Target, a hypersensitive response-inducing protein from a sordariomycete fungus (possibly a single domain of it): MQFSTAIVVLASAMSASAETLFSVSDFTAACIPHSSQCSYNFKVLQPGTGETTGVTCSAQKTSDGTLPAVTDGTCTDSARTWTISKPAAGGLTLTVSQQVSAASSQSGSYTIPASDLTTSQTGASVQQSYTGPTAFDLSD

Starting design, a 64-residue minibinder: QDYKIALIDGIMVVAPGMSRREFERELRRLFRRMKRENPRLYRRHRRDIARDAERVFREAERRQ

Folding the sequences together gives this model.
Amino acid sequence: MQFSTAIVVLASAMSASAETLFSVSDFTAACIPHSSQCSYNFKVLQPGTGETTGVTCSAQKTSDGTLPAVTDGTCTDSARTWTISKPAAGGLTLTVSQQVSAASSQSGSYTIPASDLTTSQTGASVQQSYTGPTAFDLSD
Amino acid sequence: QDYKIALIDGIMVVAPGMSRREFERELRRLFRRMKRENPRLYRRHRRDIARDAERVFREAERRQ
């Protein structure tokens, strides 16, 4: 008679829903082997607005085989912006911002832990990629 | 010509010919959903969103 795992999962989902400002899905981030280029790709949705598919956000940046900061992230056909910052403790912090009125904006963040960033070797090329969950919530 | 409310992507459209009553009904539906699914968005921004929505509705009326 096993019900404990299902109960924990439901409680976590309800808690995230109460504080979720944005939902990210299809998140990928990788530096390309034998290249100076790294890319970020994801979808982001703002709950409670009637939005059903979200918007696609992406960037490609020159780096040294490690996933870089992004200060100028944009999204296709959307006024949403995003950044990646690199905390001193490691990992990556994704922040998404949306202007919700002429006078106000909403922002939410998630910090990708360093344990979700994997370094791989392809021949002589050493490059970093994201290997964690492809979906997560942004909060403040 | 369709207008989006308050720069929120794809949330509500103010269409030519929309009556005041239809506009108010749709705005109430939006805020009810928002309060349920994104209570911080609702609490922090509903007044600003409503003001922007009213501005967009009045612009659409003027162009009829």
């Amino acid at each position: 008679m096993q019900f404990s795992t299902a109960i924990v999962v439901l409680a976590s989902a309800m808690s995230a829903s109460a504080e979720t400002l944005f939902s990210v899905s299809d998140f990928t981030a990788a530096c390309i082997p034998h290249s100076s280029q790294c890319s970020y790709n994801f979808k982001v949705l703002q709950p409670g607005t009637g939005e059903t598919t979200g918007v696609t956000c992406s960037a490609q940046k020159t780096s040294d085989g490690t996933l870089p900061a992004v200060t100028d992230g944009t999204c296709t056909d959307s006024a949403r912006t995003w950044t990646i910052s690199k905390p001193a403790a490691g990992g990556l912090t994704l922040t998404v911002s949306q202007q919700v009125s002429a006078a106000s904006s909403q922002s939410g963040s998630y910090t990708i832990p360093a344990s979700d960033l994997t370094t791989s070797q392809t021949g002589a090329s050493v490059q970093q990629s994201y290997t964690g969950p492809t979906a997560f919530d942004l909060s403040d | 010509q369709d207008y989006k409310i308050a720069l929120i992507d794809g949330i509500m459209v103010v269409a030519p010919g929309m009556s005041r009553r239809e506009f108010e009904r749709e705005l109430r539906r939006l805020f009810r959903r928002m309060k349920r699914e994104n209570p911080r968005l609702y609490r922090r921004h509903r007044r600003d969103i409503a003001r922007d929505a009213e501005r967009v509705f009045r612009e659409a009326e003027r162009r009829q």

The site comprised the target's Q46–E51 stretch and its Q98–Q106 strands and loop, flanked by E19, L21 and D140 and by S78 and R80. The binder approached it with two short strands and two helices. All structures and binding effects described here were computed, and none was measured.

## Round 1

R40->T scored above the starting design. In the binder's second helix, arginine had packed against target L21 and formed a salt bridge with D140. Threonine gave up the bridge, kept L21, and hydrogen-bonded to target E19 through both side chain and backbone. This short polar link apparently outweighed the losses, which included some contacts of binder L7 and I8. The variant became the incumbent.

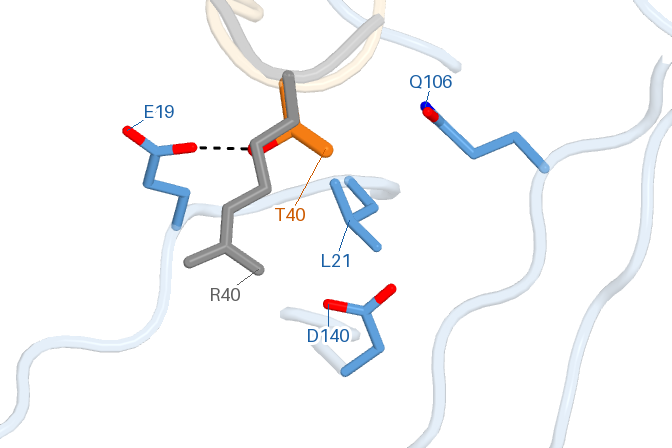
R40->T with target E19, L21, Q106 and D140; the old side chain is gray, the new one orange and the target's residues blue. Here and below, any dashes link polar atoms that lie close in one sampled model; some don't hold up in repeat predictions, and the text doesn't count them.

## Round 2

R29->A left predicted affinity about level, and the incumbent stayed. Neither residue made steady contact with the target from this first-helix position, which probably explains the tolerance.

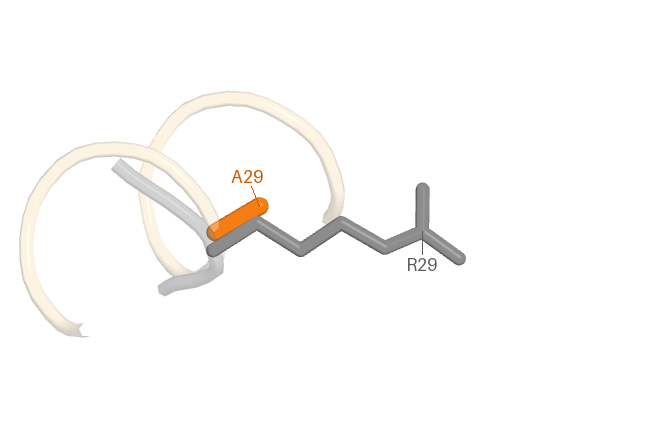
R29->A, with no target residue near enough to draw.

## Round 3

With N38->F, predicted affinity fell sharply. From the loop between the binder's helices, asparagine had hydrogen-bonded to the backbone of target L21 and P47. The variant could not be placed reliably on the target, plausibly because a bulky ring cannot make those bonds and would crowd the backbone. It was discarded.

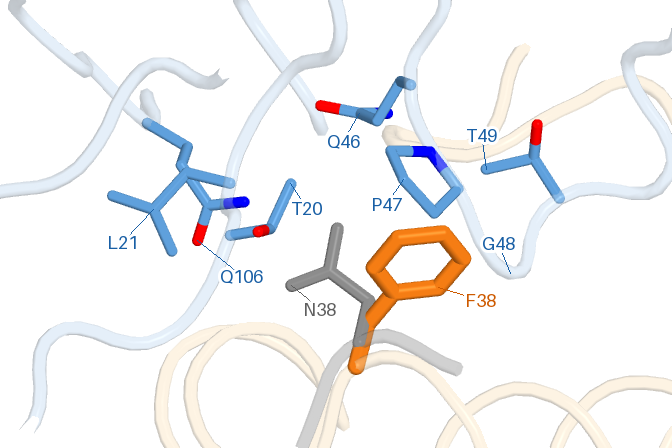
N38->F overlaid on the earlier pose, near target L21, Q46, P47 and G48.

## Round 4

R44->N scored on a par with the incumbent and was not kept. The second helix lost its remaining salt bridge to target D140, while binder L7 and H45 gained hydrogen bonds to Q98 and S105. The bridge seemed either to contribute little or to be easily compensated.

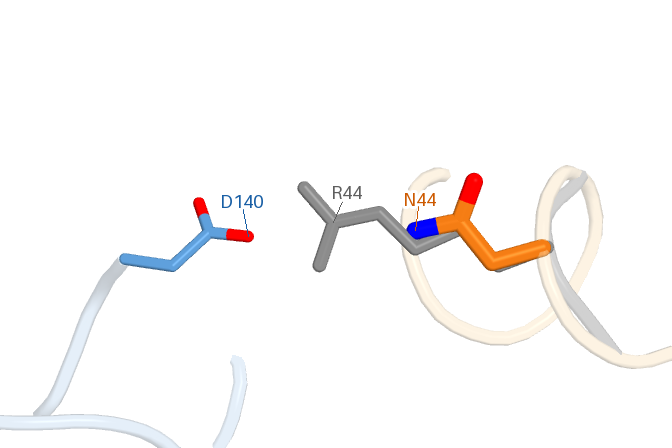
R44->N beside target D140.

## Round 5

Predicted affinity rose greatly with I11->K. Isoleucine, in the binder's second strand, had only grazed target T49, and lysine made no steady contact. The new contacts appeared in the first strand, where binder L7 now packed against T49 and hydrogen-bonded to it, including backbone to backbone. Binder R33 lost its packing on G50, and T40 its backbone bond to E19. The benefit was probably indirect, with the strands settling into a better position. This design became the incumbent.

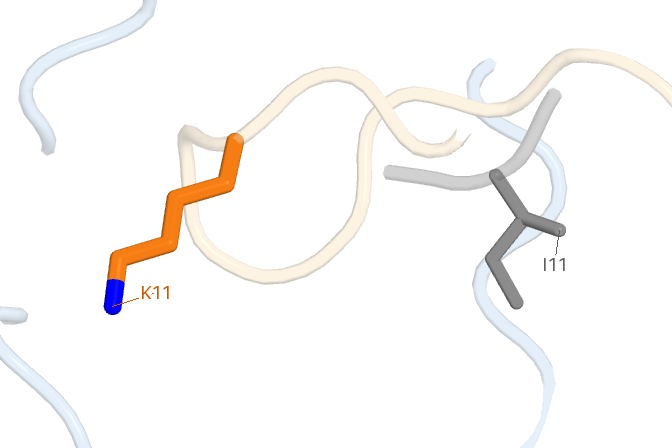
I11->K with the old binder overlaid on the new pose and no target residue close enough to show.

## Round 6

L7->M + M34->R + I49->L scored far below the incumbent and was dropped. Binder L7 had held target T49 and V100, while M34 in the first helix lay lightly against G48, and I49 in the second against V100 and S101. No dependable bound model emerged. Disturbed strand packing or the charge at position 34 could have been responsible, but no mutation was tested alone.

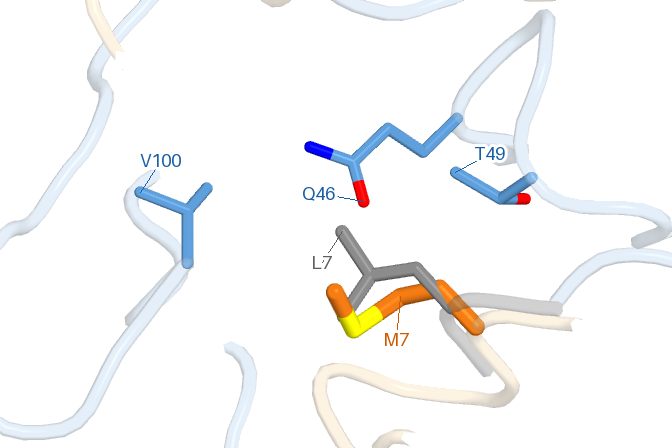
L7->M near target Q46, T49 and V100.

## Round 7

E37->G was expected neither to help nor to hurt, and was not adopted. Glutamate in the first helix had packed against target P47 and G48 and hydrogen-bonded to the G48 backbone. Glycine merely brushed that loop, but binder N38 and T40 gained hydrogen bonds to Q106 and E19, perhaps offsetting the loss.

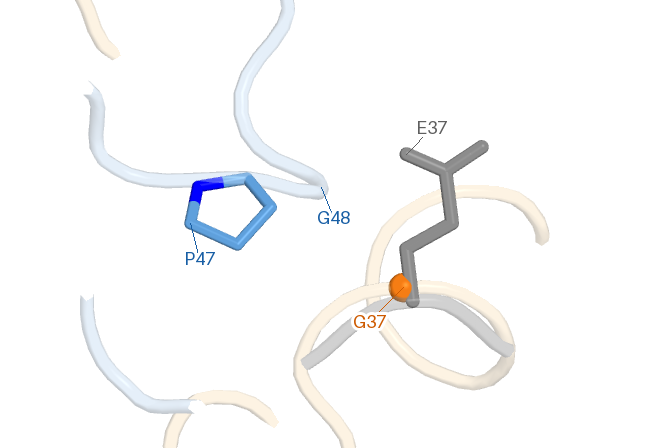
E37->G beside target P47 and G48.

## Round 8

L41->P was expected to hurt binding severely. Leucine in the second helix had packed against target Q46 and V100, whereas proline met L21 and Q106. Nearby, binder N38 changed hydrogen-bond partners and T40 lost its bond to E19. The loss of leucine's hydrophobic reach was a likely cause, possibly compounded by proline distorting the helix. The incumbent stayed.

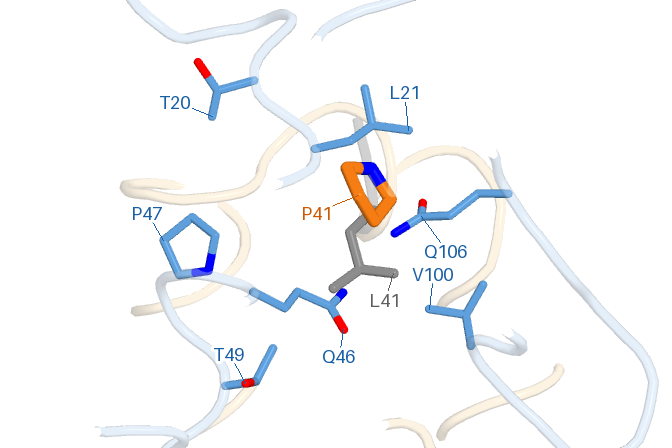
L41->P among target L21, Q46, V100 and Q106.

## Round 9

Predicted affinity fell steeply for G10->Q + R44->S + I49->V, which was set aside. Binder G10, in the turn between the strands, had skimmed target Q98–S101, and glutamine made no steady contact. Serine lost the D140 salt bridge, and valine only grazed V100. Binder L7 also lost its hydrogen bonds and packing with T49, reversing the gain of round 5. That shift may explain the fall, although it could not be assigned to one mutation.

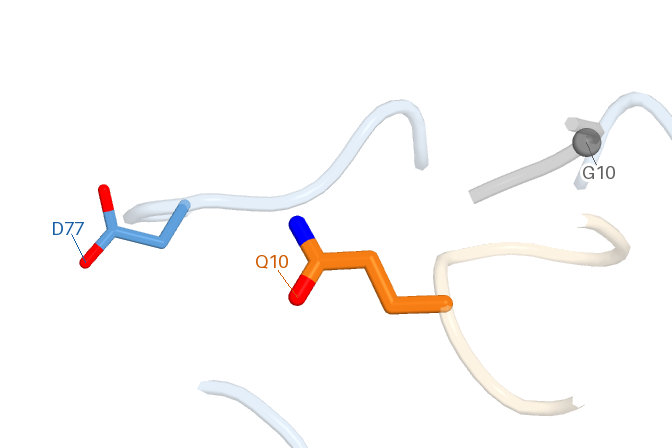
G10->Q near target D77, with the old binder overlaid on the new pose.

## Round 10

D9->S made no appreciable difference to predicted affinity and was not retained. In the same turn, aspartate had packed and hydrogen-bonded with target S78 and formed a salt bridge with R80. Serine showed only a backbone hydrogen bond to Q98, suggesting that the charge pair was dispensable.

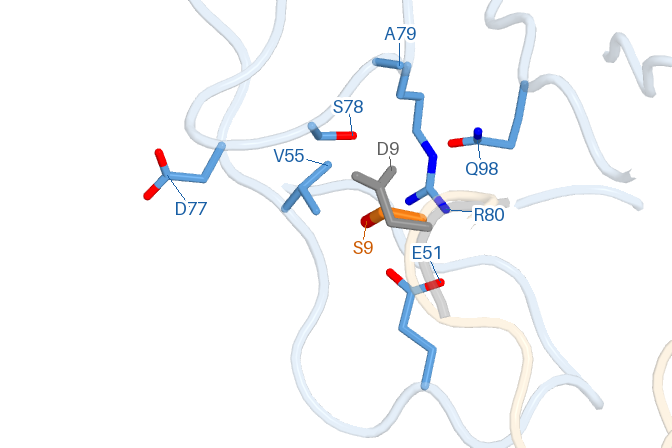
D9->S near target S78, R80 and Q98.

## Round 11

D48->E scored about even with the incumbent, which remained in place. The longer acid in the second helix kept a hydrogen bond to target S104 and added bonding and packing with S101. However, binder D52 lost its contacts with S101 and A102, and I8 lost G50, so the gains and losses apparently cancelled.

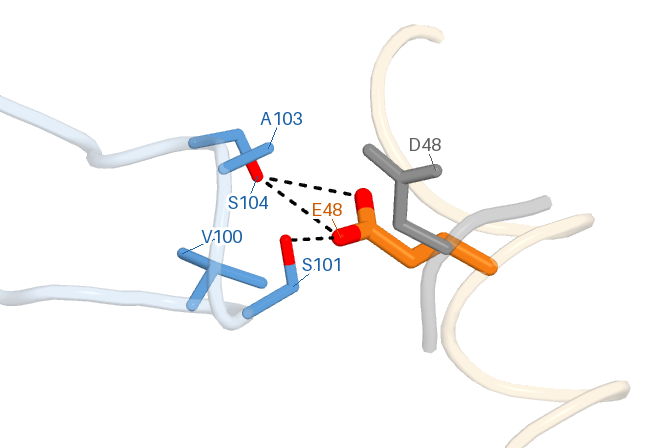
D48->E beside target S101, A103 and S104.

## Round 12

I8->F + D9->S + D52->N was expected to hurt considerably and was discarded. In the first strand, phenylalanine kept isoleucine's packing on target E51 but not on G50. Serine bonded to S78 without the R80 salt bridge. In the second helix, asparagine lost aspartate's packing on S101 and its bond to the A102 backbone. Since D9->S alone had been neutral, the other mutations or their combination were the likelier cause.

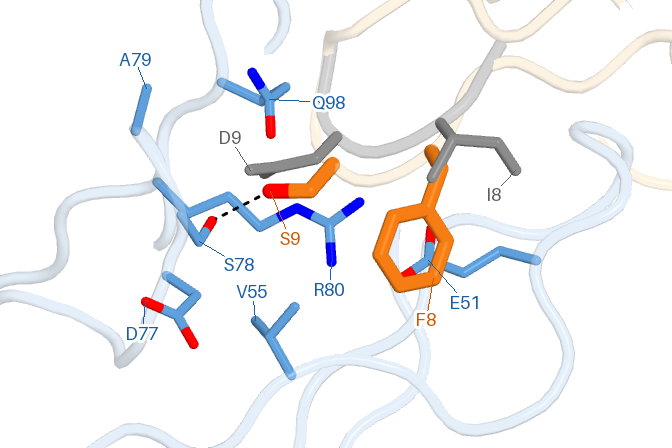
D9->S and I8->F near target E51, S78, R80 and Q98.

## Round 13

Predicted affinity held steady with Y3->S, and the incumbent was unchanged. Tyrosine near the binder's N-terminus had packed on target G50, which serine scarcely reached. Binder I8 also lost G50, and D9 its salt bridge to R80, so these contacts appeared to be peripheral.

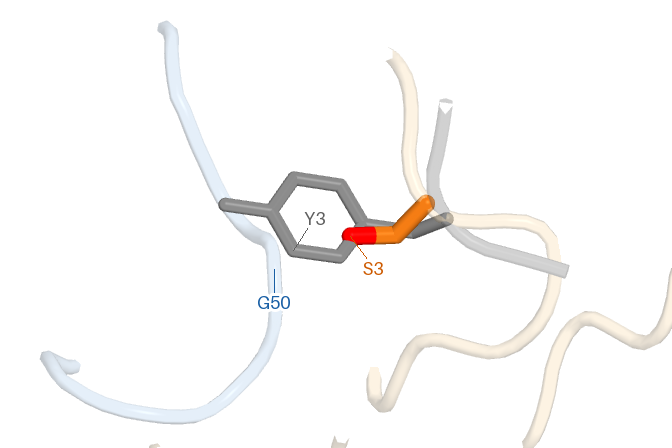
Y3->S beside target G50.

## Round 14

L41->R scored far below the incumbent and was not kept. Where leucine had packed against target Q46 and V100, arginine yielded no trustworthy complex. A long, charged side chain was presumably hard to accommodate against uncharged neighbours, with no acid among them to pair with.

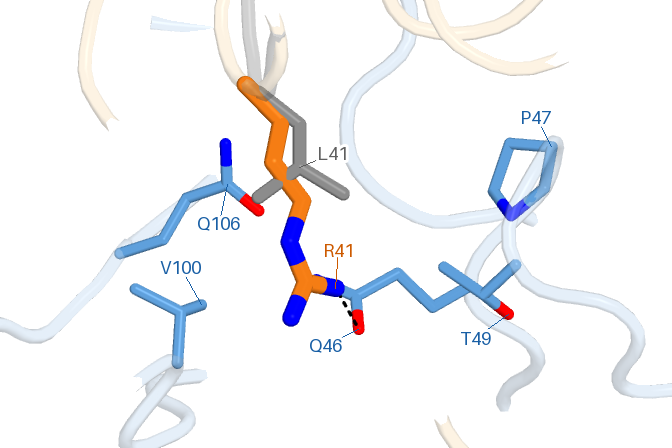
L41->R near target Q46, P47, V100 and Q106.

## Round 15

D2->A + V13->Y + T40->R lowered predicted affinity and was dropped. Binder positions 2 and 13, at the N-terminus and in the second strand, made no steady target contact before or after. The restored arginine packed on target E19 and L21, formed salt bridges with E19 and D140, and bonded to the D140 backbone. These richer contacts did not explain the decline. It agreed with the preference for threonine in round 1, though the other mutations may have contributed.

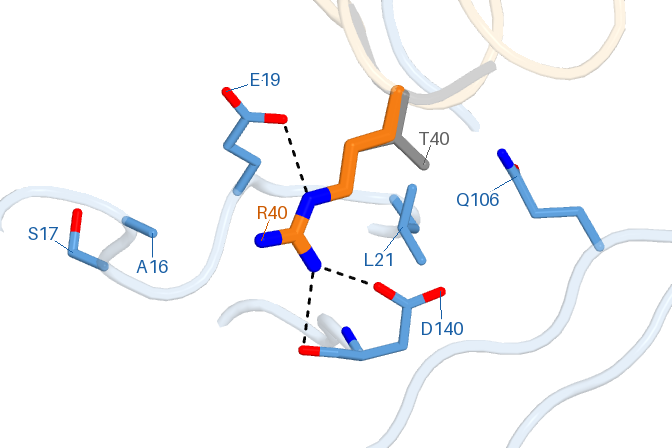
T40->R with target E19, L21 and D140.

## Round 16

L41->S caused a large fall in predicted affinity, and the incumbent stayed. Serine hydrogen-bonded to target Q46 and Q106 but lost leucine's packing on Q46 and V100. Together with the proline and arginine results, this suggested that the position needed a sizeable hydrophobic side chain, for which hydrogen bonds were no substitute.

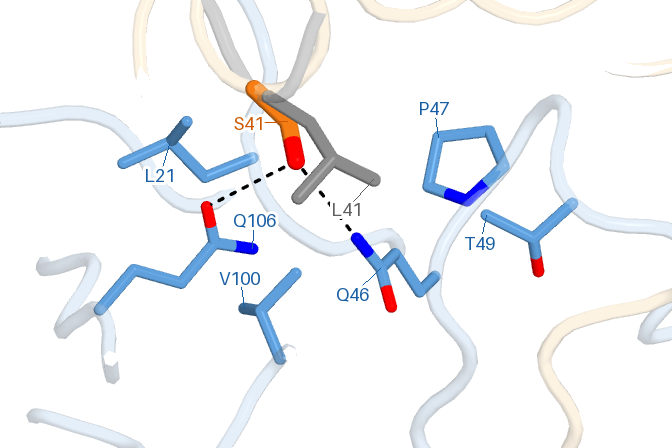
L41->S among target Q46, V100 and Q106.

## Round 17

R29->A + E37->G + D48->N scored above the incumbent and replaced it. Alanine again made no contact, and glycine gave up glutamate's hold on target P47 and G48. Asparagine lost the S104 hydrogen bond and only brushed S101, A103 and S104. Elsewhere, binder D9 gained a backbone hydrogen bond to E51. The contacts offered little explanation. The first two mutations had been neutral individually and D48->N was never tested alone, so none could be credited separately.

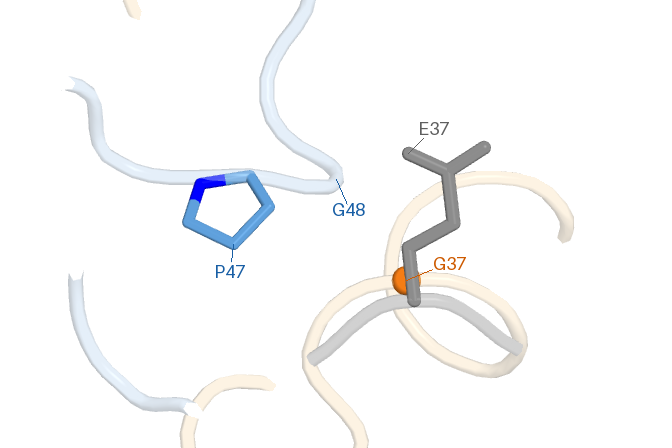
E37->G near target P47 and G48.

## Round 18

With R43->K, predicted affinity was essentially unchanged, and the mutation was not adopted. Arginine in the second helix had formed a salt bridge with target E19, while lysine made no steady contact. Binder N38 gained packing on P47. Like the bridges to D140 and R80, this one appeared expendable.

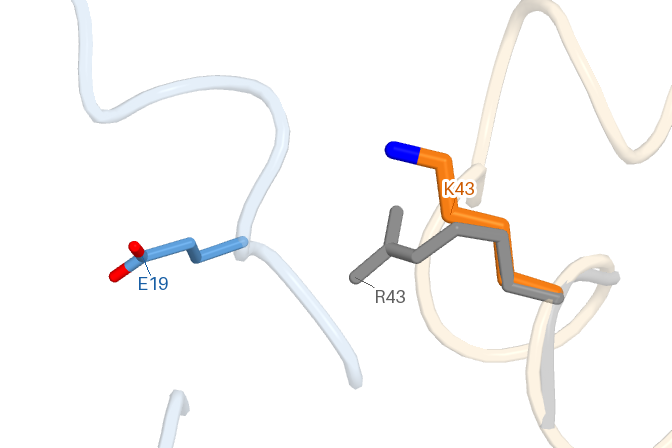
R43->K beside target E19.

## Round 19

L7->E + G10->N + D52->V was expected to hurt greatly and was discarded. Binder L7 had packed and hydrogen-bonded with target T49, G10 had skimmed Q98–V100, and D52 had engaged S101 and A102. The variant's position on the target was too uncertain to interpret. Placing a charge at a packing position, constraining the turn or removing a polar contact could each have contributed.

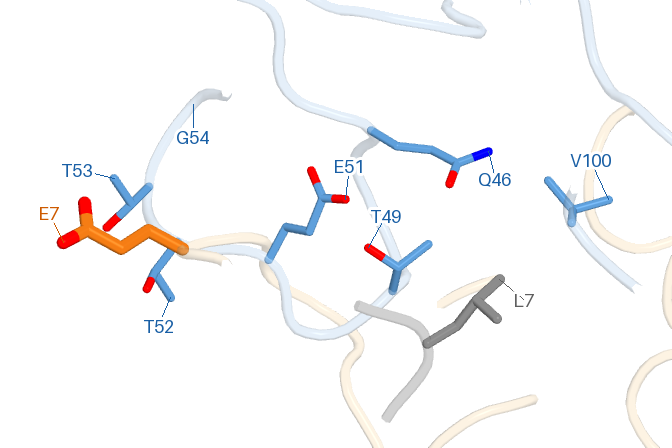
L7->E overlaid on the earlier pose, near target Q46, T49, E51 and V100.

## The resulting design

The best design was that of round 17: QDYKIALIDGKMVVAPGMSRREFERELRALFRRMKRGNPTLYRRHRRNIARDAERVFREAERRQ

It carried I11->K + R29->A + E37->G + R40->T + D48->N, scored far above the starting design, and had a confidently modelled interface.

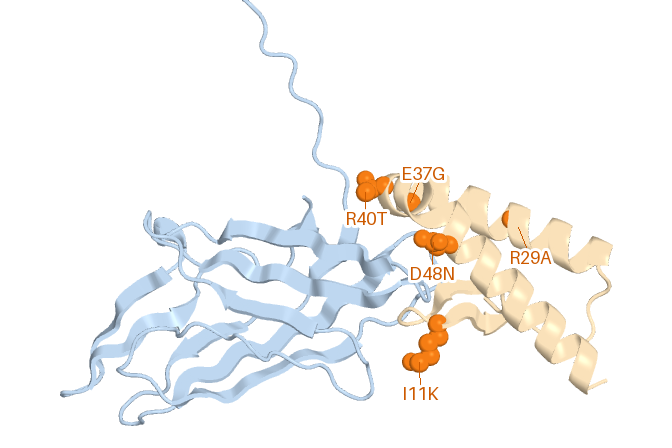
The whole complex, with the target pale blue, the binder pale orange and the side chains that differ from the start as orange spheres.

## What the target favored

The predictions favored a compact anchor where the binder's second helix begins. This consisted of an amide at N38 bonding to the backbone of target L21 and P47, a short hydroxyl side chain at T40 bonding to E19, and hydrophobic L41 packing against Q46 and V100. They also favored binder L7 lying against target T49 with backbone pairing, an arrangement that appeared when lysine replaced isoleucine at position 11.

Binder M34 paired with the target G48 backbone, and H45 and D52 engaged the V100–S104 segment, but none was varied alone. Combinations altering L7, G10, I49 or D52 all scored far lower, so the predictions tentatively favored keeping those residues. Individual salt bridges from binder D9, R43 and R44 mattered little, and positions 3, 29, 37 and 48 tolerated the substitutions tried. The clearest choices to avoid were a bulky aromatic at binder position 38 and proline, a charged side chain or a small polar one at position 41.